Mutational analysis of a minibinder against an OmpR/PhoB-type domain

The target is an OmpR/PhoB-type domain-containing protein from Blautia sp. An249, and the sequence used may be one domain of it. The binding site is largely helical, with hydrophobic side chains flanked by polar and charged ones. The binder is an 83-residue miniprotein with four helices. Nothing here is assayed: all structures and all effects on binding are model predictions.

Target sequence: MTITDEEDSVLKRVLDVLAVEPRVMQQPGKENMVLYFPELTIYLSRHQVFLEGKEVFLTNLEFGVLLYLAQCPRHVFTKRQIQEAVWKRETESYENAVQCIISGLRKKLKQYSNKEYIRTVRGVGYKFEIPEA

Starting binder sequence: SVEEEFEKMSVNDLVDVLRLFSGELSNKIEEGEDKEYYSKVKKGVSDTLDYYHKNYDPYKDNEEVLEELRSKVIEFYKKIFLQ

Predicted structure:
């Protein structure tokens, strides 16, 4: 099996996406920020999430998506907006990957809570919402 | 080599690679190119992600999960980009 220049370029783009820190976390003064919600806590600089008092272990992309949505509760973001916030501007379009990341994120949150924190708005995108008790 | 890069990755990195592959497959399907073939590959990626969610435990040894994800990522890379 040989690697062509095109194949090497694809691998490099994948690796670049995996290494990117979300834009929101690149802003000065954000390193100590904690997003506190009932039963859910997000530590930005620590890349830690706690739900129902237990740590939820997320990948870099899962954490980036959760953080982006949770900073503006009830705001609906398109897949493109989520991709642009979590990936570098110059990265290939992976907006179809956003659905897959959201699915994985939902599964992990469901391990600790029956509440749905991430809502699909059909035809528009996704939002973070604190469910009613 | 490509294989060497994937073999250095953590479980978390490999999972995110699989998700990027799923996105790439969706793009190929939307373009109409070999829809049945790429739909089958995407199903395989989805099944592998389901395996990860079912078997991965961050508090335990995940050697078997890591080896499975490595093997599958290499398989899917070839099917998506080296066809």
């Amino acid at each position: 099996m040989t690697i062509t220049d095109e194949e090497d370029s694809v691998l490099k783009r994948v690796l670049d996406v995996l290494a990117v820190e979300p834009r929101v976390m690149q802003q000065p003064g954000k390193e100590n920020m904690v997003l506190y919600f009932p039963e859910l806590t997000i530590y930005l600089s620590r890349h830690q999430v706690f739900l129902e008092g237990k740590e939820v272990f997320l990948t870099n992309l899962e954490f980036g998506v959760l953080l982006y949505l949770a900073q503006c509760p009830r705001h609906v973001f398109t897949k493109r907006q989520i991709q642009e916030a979590v990936w570098k501007r110059e990265t290939e379009s992976y907006e179809n990957a956003v659905q897959c990341i959201i699915s994985g994120l939902r599964k992990k949150l469901k391990q600790y809570s029956n509440k749905e924190y991430i809502r699909t708005v059909r035809g528009v995108g996704y939002k973070f919402e604190i469910p009613e008790a | 080599s490509v294989e060497e890069e994937f073999e250095k990755m953590s479980v978390n990195d490999l999972v995110d690679v699989l998700r990027l592959f799923s996105g790439e497959l969706s793009n190929k399907i939307e373009e109409g190119e070999d829809k049945e073939y790429y739909s089958k590959v995407k199903k395989g990626v989805s099944d592998t992600l389901d395996y990860y969610h079912k078997n991965y435990d961050p508090y335990k040894d995940n050697e078997e999960v890591l080896e499975e994800l490595r093997s599958k990522v290499i398989e899917f890379y070839k099917k998506i980009f080296l066809q």

On the target, the site takes in the N-terminal helix around Leu11 and Val14, the stretch from Phe57 to Glu62, and the region from Ser93 to Gln111. All mutations are in the binder. Each candidate is made from, and compared with, the incumbent, meaning the best design so far, which is initially the starting binder.

Candidate 1. In this binder, His53Tyr is predicted to reduce binding sharply. His53, in helix 3, rests against Gly104, Lys107 and Lys108 of the target, whereas the tyrosine variant cannot be placed on the target with confidence. Glycine lets a partner approach a helix closely, so the larger ring may not fit a space that accommodates an imidazole. The mutation is discarded.

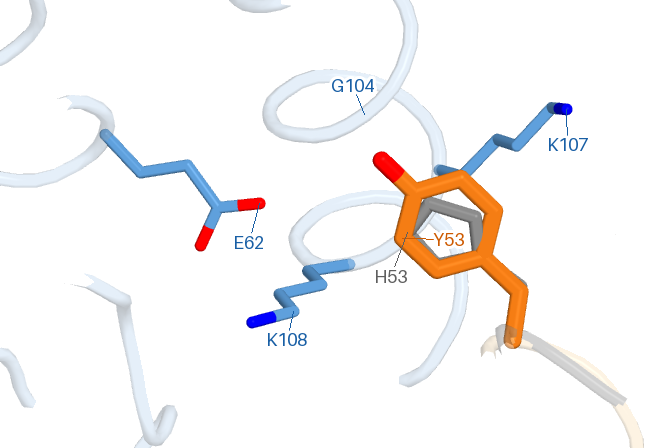
His53Tyr, overlaid on the incumbent's pose near target Gly104, Lys107 and Lys108, with the old side chain in gray, the new one in orange and target residues in blue. Each close-up shows one of several predicted models, with close polar atoms joined by dashes; the text counts only contacts that most of the models share.

Candidate 2. After Phe81Tyr, the binder is expected to show a large loss in affinity relative to the incumbent. Phe81, in helix 4, makes a hydrophobic contact with target Val10, and no reliable binding mode emerges with tyrosine. The only addition is a hydroxyl group, which may be costly to bury beside a valine that cannot hydrogen-bond to it. Phe81 is retained.

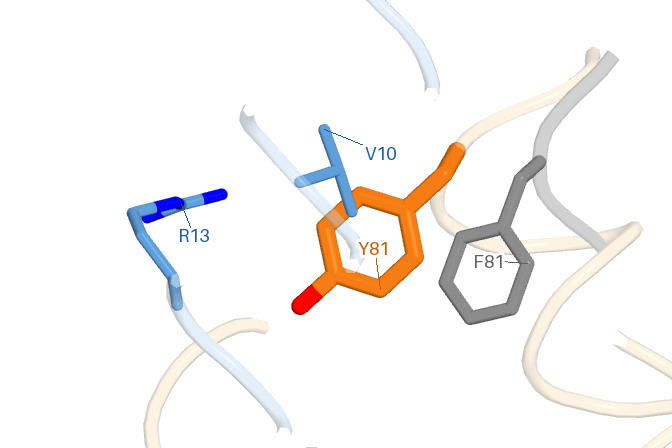
Phe81Tyr with target Val10 and Arg13.

Candidate 3. Glu5Val+Asn27His, modelled against the target, is a probable major impairment. In the incumbent, Glu5 of helix 1 lies against target Leu11, and Asn27 of helix 2 hydrogen-bonds to target Asn96. The double mutant has no dependable pose, so its contacts cannot be assessed. Because two separate parts of the interface change together, this candidate alone cannot assign the loss to either. Neither mutation is kept.

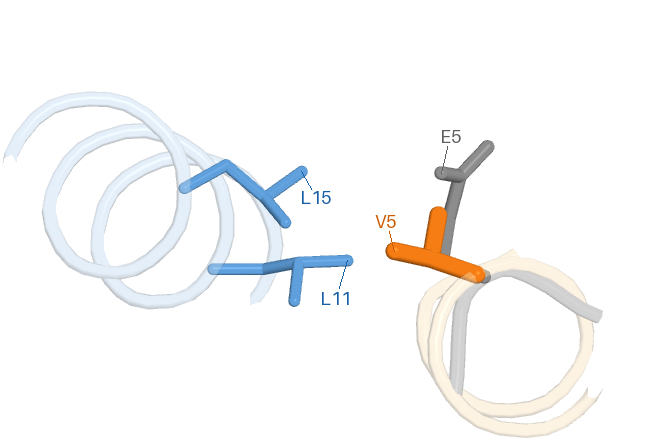
Glu5Val, overlaid on the incumbent's pose, with target Leu11 and Leu15.

Candidate 4. In this binder, Phe81Leu is predicted to weaken binding greatly. The incumbent's contact with target Val10 again gives way to an uncertain pose. Leucine preserves hydrophobicity but is smaller and lacks a flat ring. Taken with the tyrosine result, this suggests that position 81 needs both the shape and the nonpolar character of phenylalanine, whether for meeting the target or for supporting the binder's own fold. The incumbent stands.

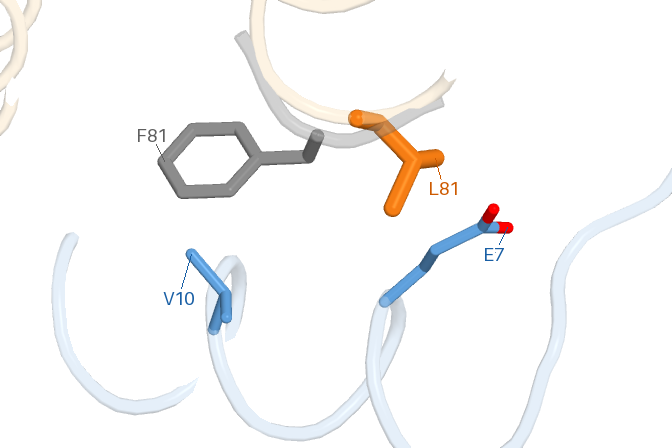
Phe81Leu, overlaid on the incumbent's pose, with target Glu7 and Val10.

Candidate 5. After Ser26Tyr, the computed affinity falls far below that of the incumbent. Ser26, in helix 2, sits against target Asn96, and the model finds no convincing complex once it is replaced. A serine already touching the target probably leaves little room for an aromatic ring, making crowding a plausible cause. Ser26 stays.

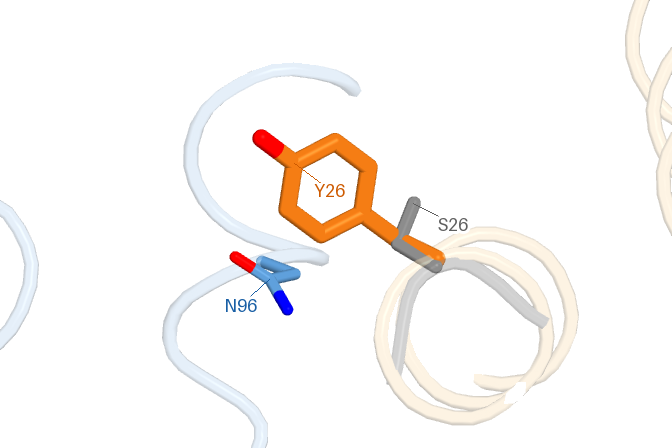
Ser26Tyr, overlaid on the incumbent's pose, with target Asn96.

Candidate 6. Glu30Thr+Asp50Ala, modelled against the target, probably makes no real difference. Glu30 of helix 2 hydrogen-bonds to target Asn96, and Asp50 of helix 3 forms a salt bridge with target Lys107. Neither replacement maintains a contact with the target. Polar interactions exposed to water often give little net benefit, since water is an equally good partner, and that may explain why these appear dispensable. With no gain, the pair is not adopted.

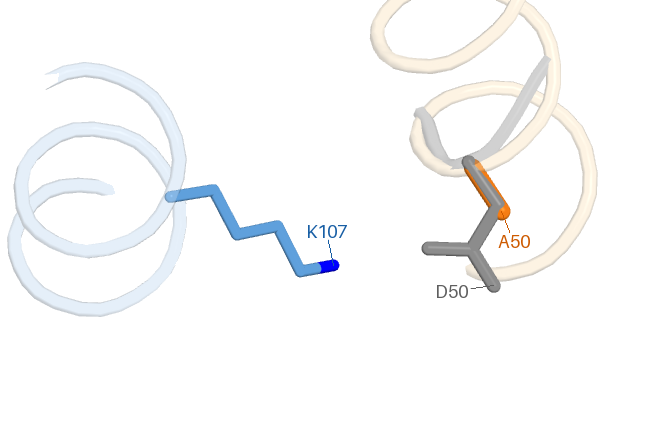
Asp50Ala with target Lys107.

Candidate 7. In this binder, Arg19Ala+Leu49Ala is predicted to reduce binding. Arg19, in helix 2, lies along target Glu62, Cys100 and Ile101 and forms a salt bridge with Glu62; alanine reaches only Ile101. Leu49, in helix 3, merely grazes target Cys100, and its replacement has no stable contact. Binder Tyr52 also loses its hydrogen bond and packing with target Lys108. Shortening both side chains probably leaves this region underfilled, although their contributions cannot be separated. Both mutations are dropped.

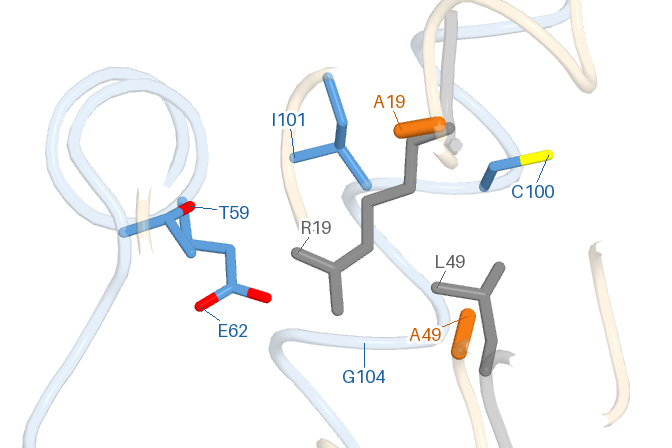
Arg19Ala+Leu49Ala with target Thr59, Glu62, Cys100, Ile101 and Gly104.

Candidate 8. After Glu5Gln, the binder is expected to bind much more weakly than the incumbent. Glutamate at this position touches target Leu11, while the glutamine variant yields no trustworthy pose. The two side chains are almost the same size, so that contact does not explain the result. The negative charge, also removed in candidate 3, may help stabilize helix 1 near its N-terminal end. Glu5 is retained.

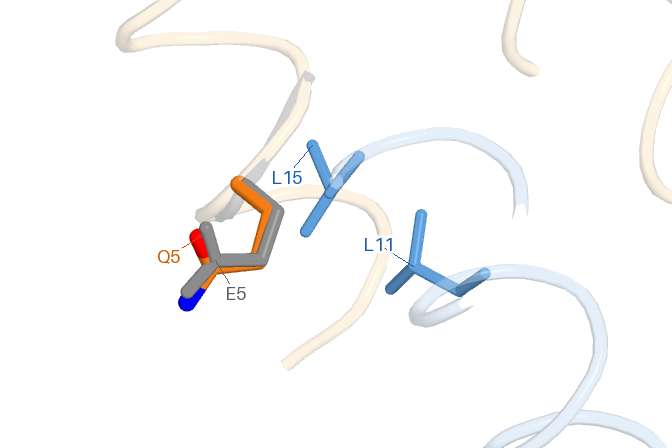
Glu5Gln, overlaid on the incumbent's pose, with target Leu11 and Leu15.

Candidate 9. Glu67Lys, modelled against the target, is a probable improvement. Position 67 lies in helix 4, and neither glutamate nor lysine there makes a persistent contact with the target. Interface contacts therefore do not account for the gain. The charge reversal could alter the binder's internal electrostatics or its long-range attraction to the target, but both ideas are conjecture. Glu67Lys is carried forward, and this candidate becomes the incumbent.

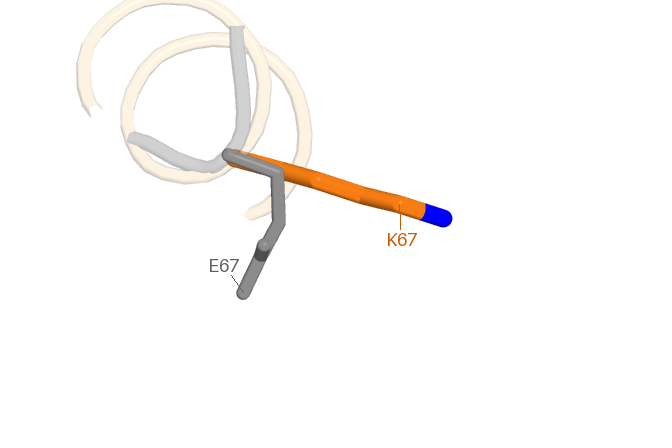
Glu67Lys, with no target residue near enough to be drawn.

Candidate 10. In this binder, Val15Met is predicted to reduce binding severely. Val15, in helix 2, fits against target Thr59, next to the point where binder Asp16 hydrogen-bonds to the same threonine. With methionine, the placement of the binder becomes uncertain. A long, flexible side chain may be a poor substitute for a compact, branched one at this close approach. The mutation is discarded.

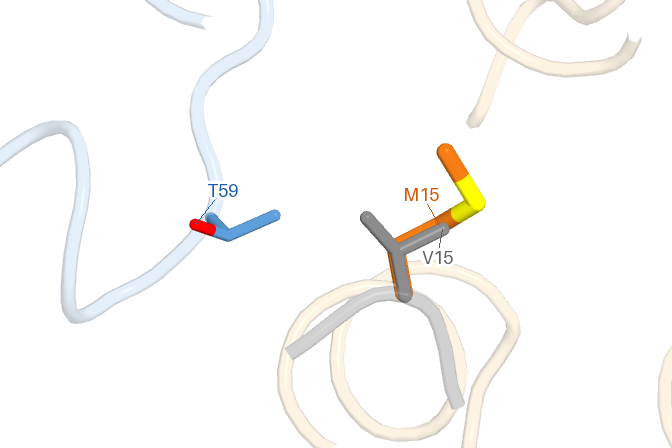
Val15Met with target Thr59.

Candidate 11. After Arg19Lys+Tyr59Gly, the binder shows a large predicted loss in affinity relative to the incumbent. Lys19 reproduces the arginine's packing against target Glu62, Cys100 and Ile101, along with the salt bridge to Glu62. Binder Tyr59, in a loop, rests on target Phe57, and glycine gives up that contact. Loss of aromatic packing, perhaps with a more flexible loop, is the likelier explanation, but neither mutation is tested alone. The incumbent is unchanged.

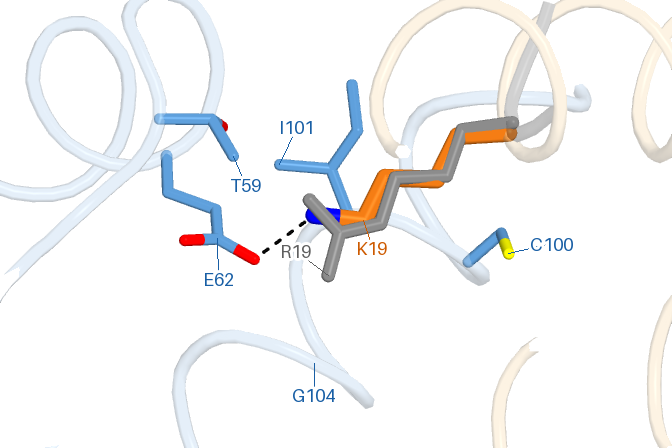
Arg19Lys with target Thr59, Glu62, Cys100, Ile101 and Gly104.

Candidate 12. Arg19Tyr+Leu20Ile, modelled against the target, probably strengthens binding. Tyr19 still packs against target Glu62, Cys100 and Ile101, and a hydrogen bond to Glu62 replaces the salt bridge. Leu20, its neighbour in helix 2, touches target Val14, Val17, Trp87 and Tyr94, of which Ile20 keeps Val17 and Tyr94. Elsewhere, binder Glu5 gains contact with target Leu15, and binder Asp16 gains a hydrogen bond to the backbone of target Asn60.

A rigid ring with a polar tip may suit a surface where nonpolar residues adjoin a carboxylate, and the additional contacts suggest slightly different seating of the binder. The gain belongs to the pair, since neither mutation is isolated. Both join Glu67Lys in the new incumbent.

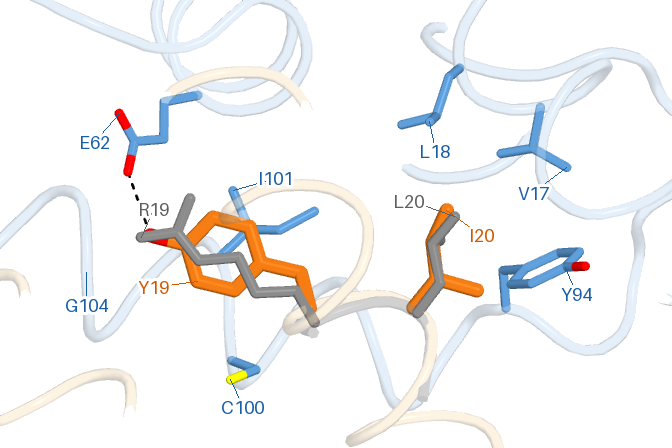
Arg19Tyr+Leu20Ile with target Val17, Leu18, Glu62, Tyr94, Cys100 and Ile101.

Candidate 13. In this binder, Asp13Leu+Val15Asn is predicted to reduce binding substantially. Both positions are in helix 2. Asp13 only brushes target Leu18, whereas Leu13 lies against target Glu21, a charged partner for a hydrophobic side chain. Asn15 loses the valine's contact with target Thr59. Also lost are the packing of binder Glu5 on target Leu15 and the hydrogen bonds from binder Asp16 to the target Asn60 backbone and from binder Tyr52 to target Lys108. These dispersed losses suggest a shifted pose, for which either mutation could be responsible. Neither is kept.

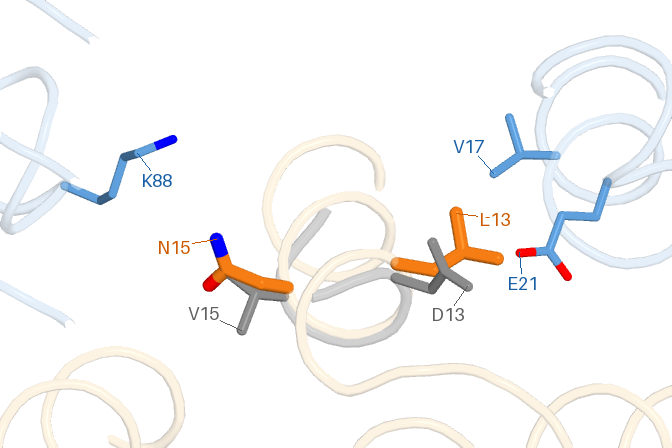
Asp13Leu+Val15Asn, with the incumbent overlaid on the new pose, near target Val17, Glu21 and Lys88.

Candidate 14. After Val2Ala, the binder is expected to have about the same affinity as the incumbent. Val2, at the start of helix 1, touches target Ile3 and Leu11, and alanine keeps only the Leu11 contact. The extra packing at this end of the chain appears to contribute little. The mutation is not adopted.

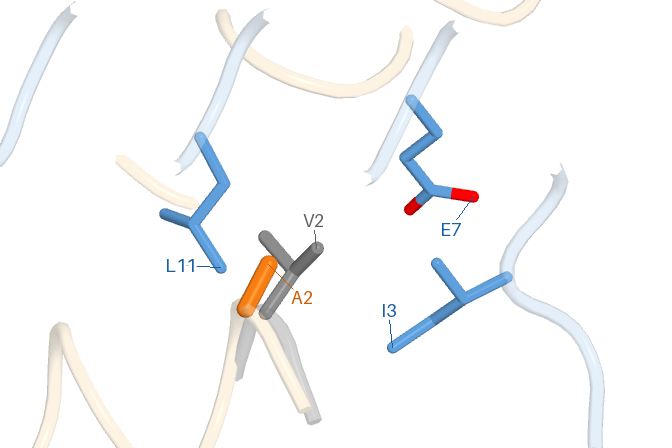
Val2Ala with target Ile3, Glu7 and Leu11.

Candidate 15. Asn12Pro, modelled against the target, is probably neutral. Proline rests against target Thr59 just as asparagine does, and binder Tyr77 picks up a contact with target Val10. Although proline disrupts the middle of a helix, it is often tolerated in the first turn, which is where position 12 lies in helix 2. The incumbent keeps Asn12.

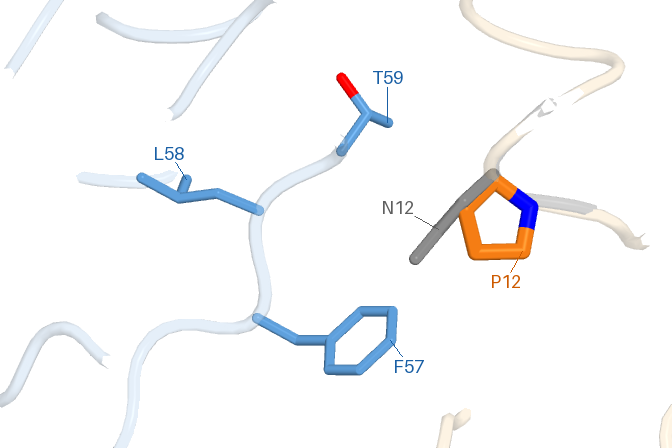
Asn12Pro with target Phe57, Leu58 and Thr59.

Candidate 16. In this binder, Asn27His is predicted to leave binding essentially unchanged. Asn27 hydrogen-bonds to target Asn96 and to the backbone of target Ser93, while histidine instead packs against target Glu92 and Ser93. Binder Ile20 also gains contact with target Val14, and binder Leu82 with target Met1. The new packing may offset the lost hydrogen bonds. This tolerance, together with the Glu5Gln result, points to Glu5Val as the likelier cause of the loss in candidate 3, although the background differs. The mutation is not carried forward.

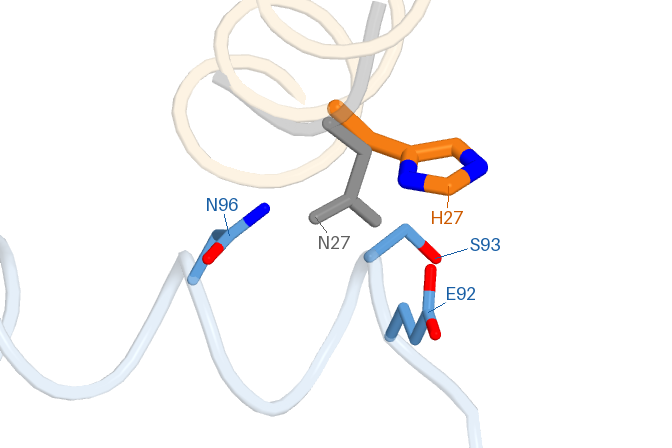
Asn27His with target Glu92, Ser93 and Asn96.

The best design overall is candidate 12, which differs from the starting binder by Arg19Tyr+Leu20Ile+Glu67Lys. It is predicted to bind far better than the start, and its interface is modelled with confidence.

Final binder sequence: SVEEEFEKMSVNDLVDVLYIFSGELSNKIEEGEDKEYYSKVKKGVSDTLDYYHKNYDPYKDNEEVLKELRSKVIEFYKKIFLQ

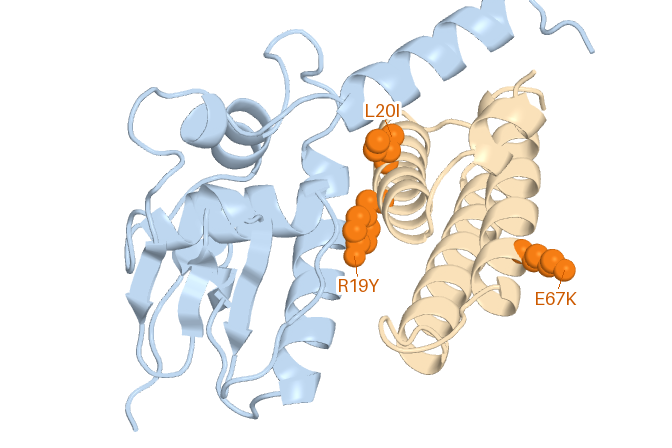
The final complex, with the target in pale blue, the binder in pale orange and the side chains that differ from the start as orange spheres.

Against this target, the predictions favor an interface centred on binder helix 2. Position 19 appears to need a side chain large enough to cover target Cys100 and Ile101 while offering a polar group to Glu62. Tyrosine, paired with Ile20 against target Val17 and Tyr94, is the best combination tried. Compact binder residues are favored at the close approaches, with Val15 against target Thr59 and Ser26 against target Asn96. Binder Asp16 hydrogen-bonds to target Thr59 and the adjacent backbone, although its importance is untested.

Around this centre, the predictions favor binder His53 against target Gly104, Lys107 and Lys108, binder Phe81 against target Val10, and probably binder Tyr59 against target Phe57. They also favor Glu5 and Lys67 in the binder, for reasons the contacts do not reveal. Binder positions 2, 12, 27, 30 and 50 tolerate the substitutions tried. The changes to avoid are added bulk at binder positions 15, 26 and 53, replacement of Phe81 even by similar residues, removal of the charge at position 5, and joint truncation of positions 19 and 49.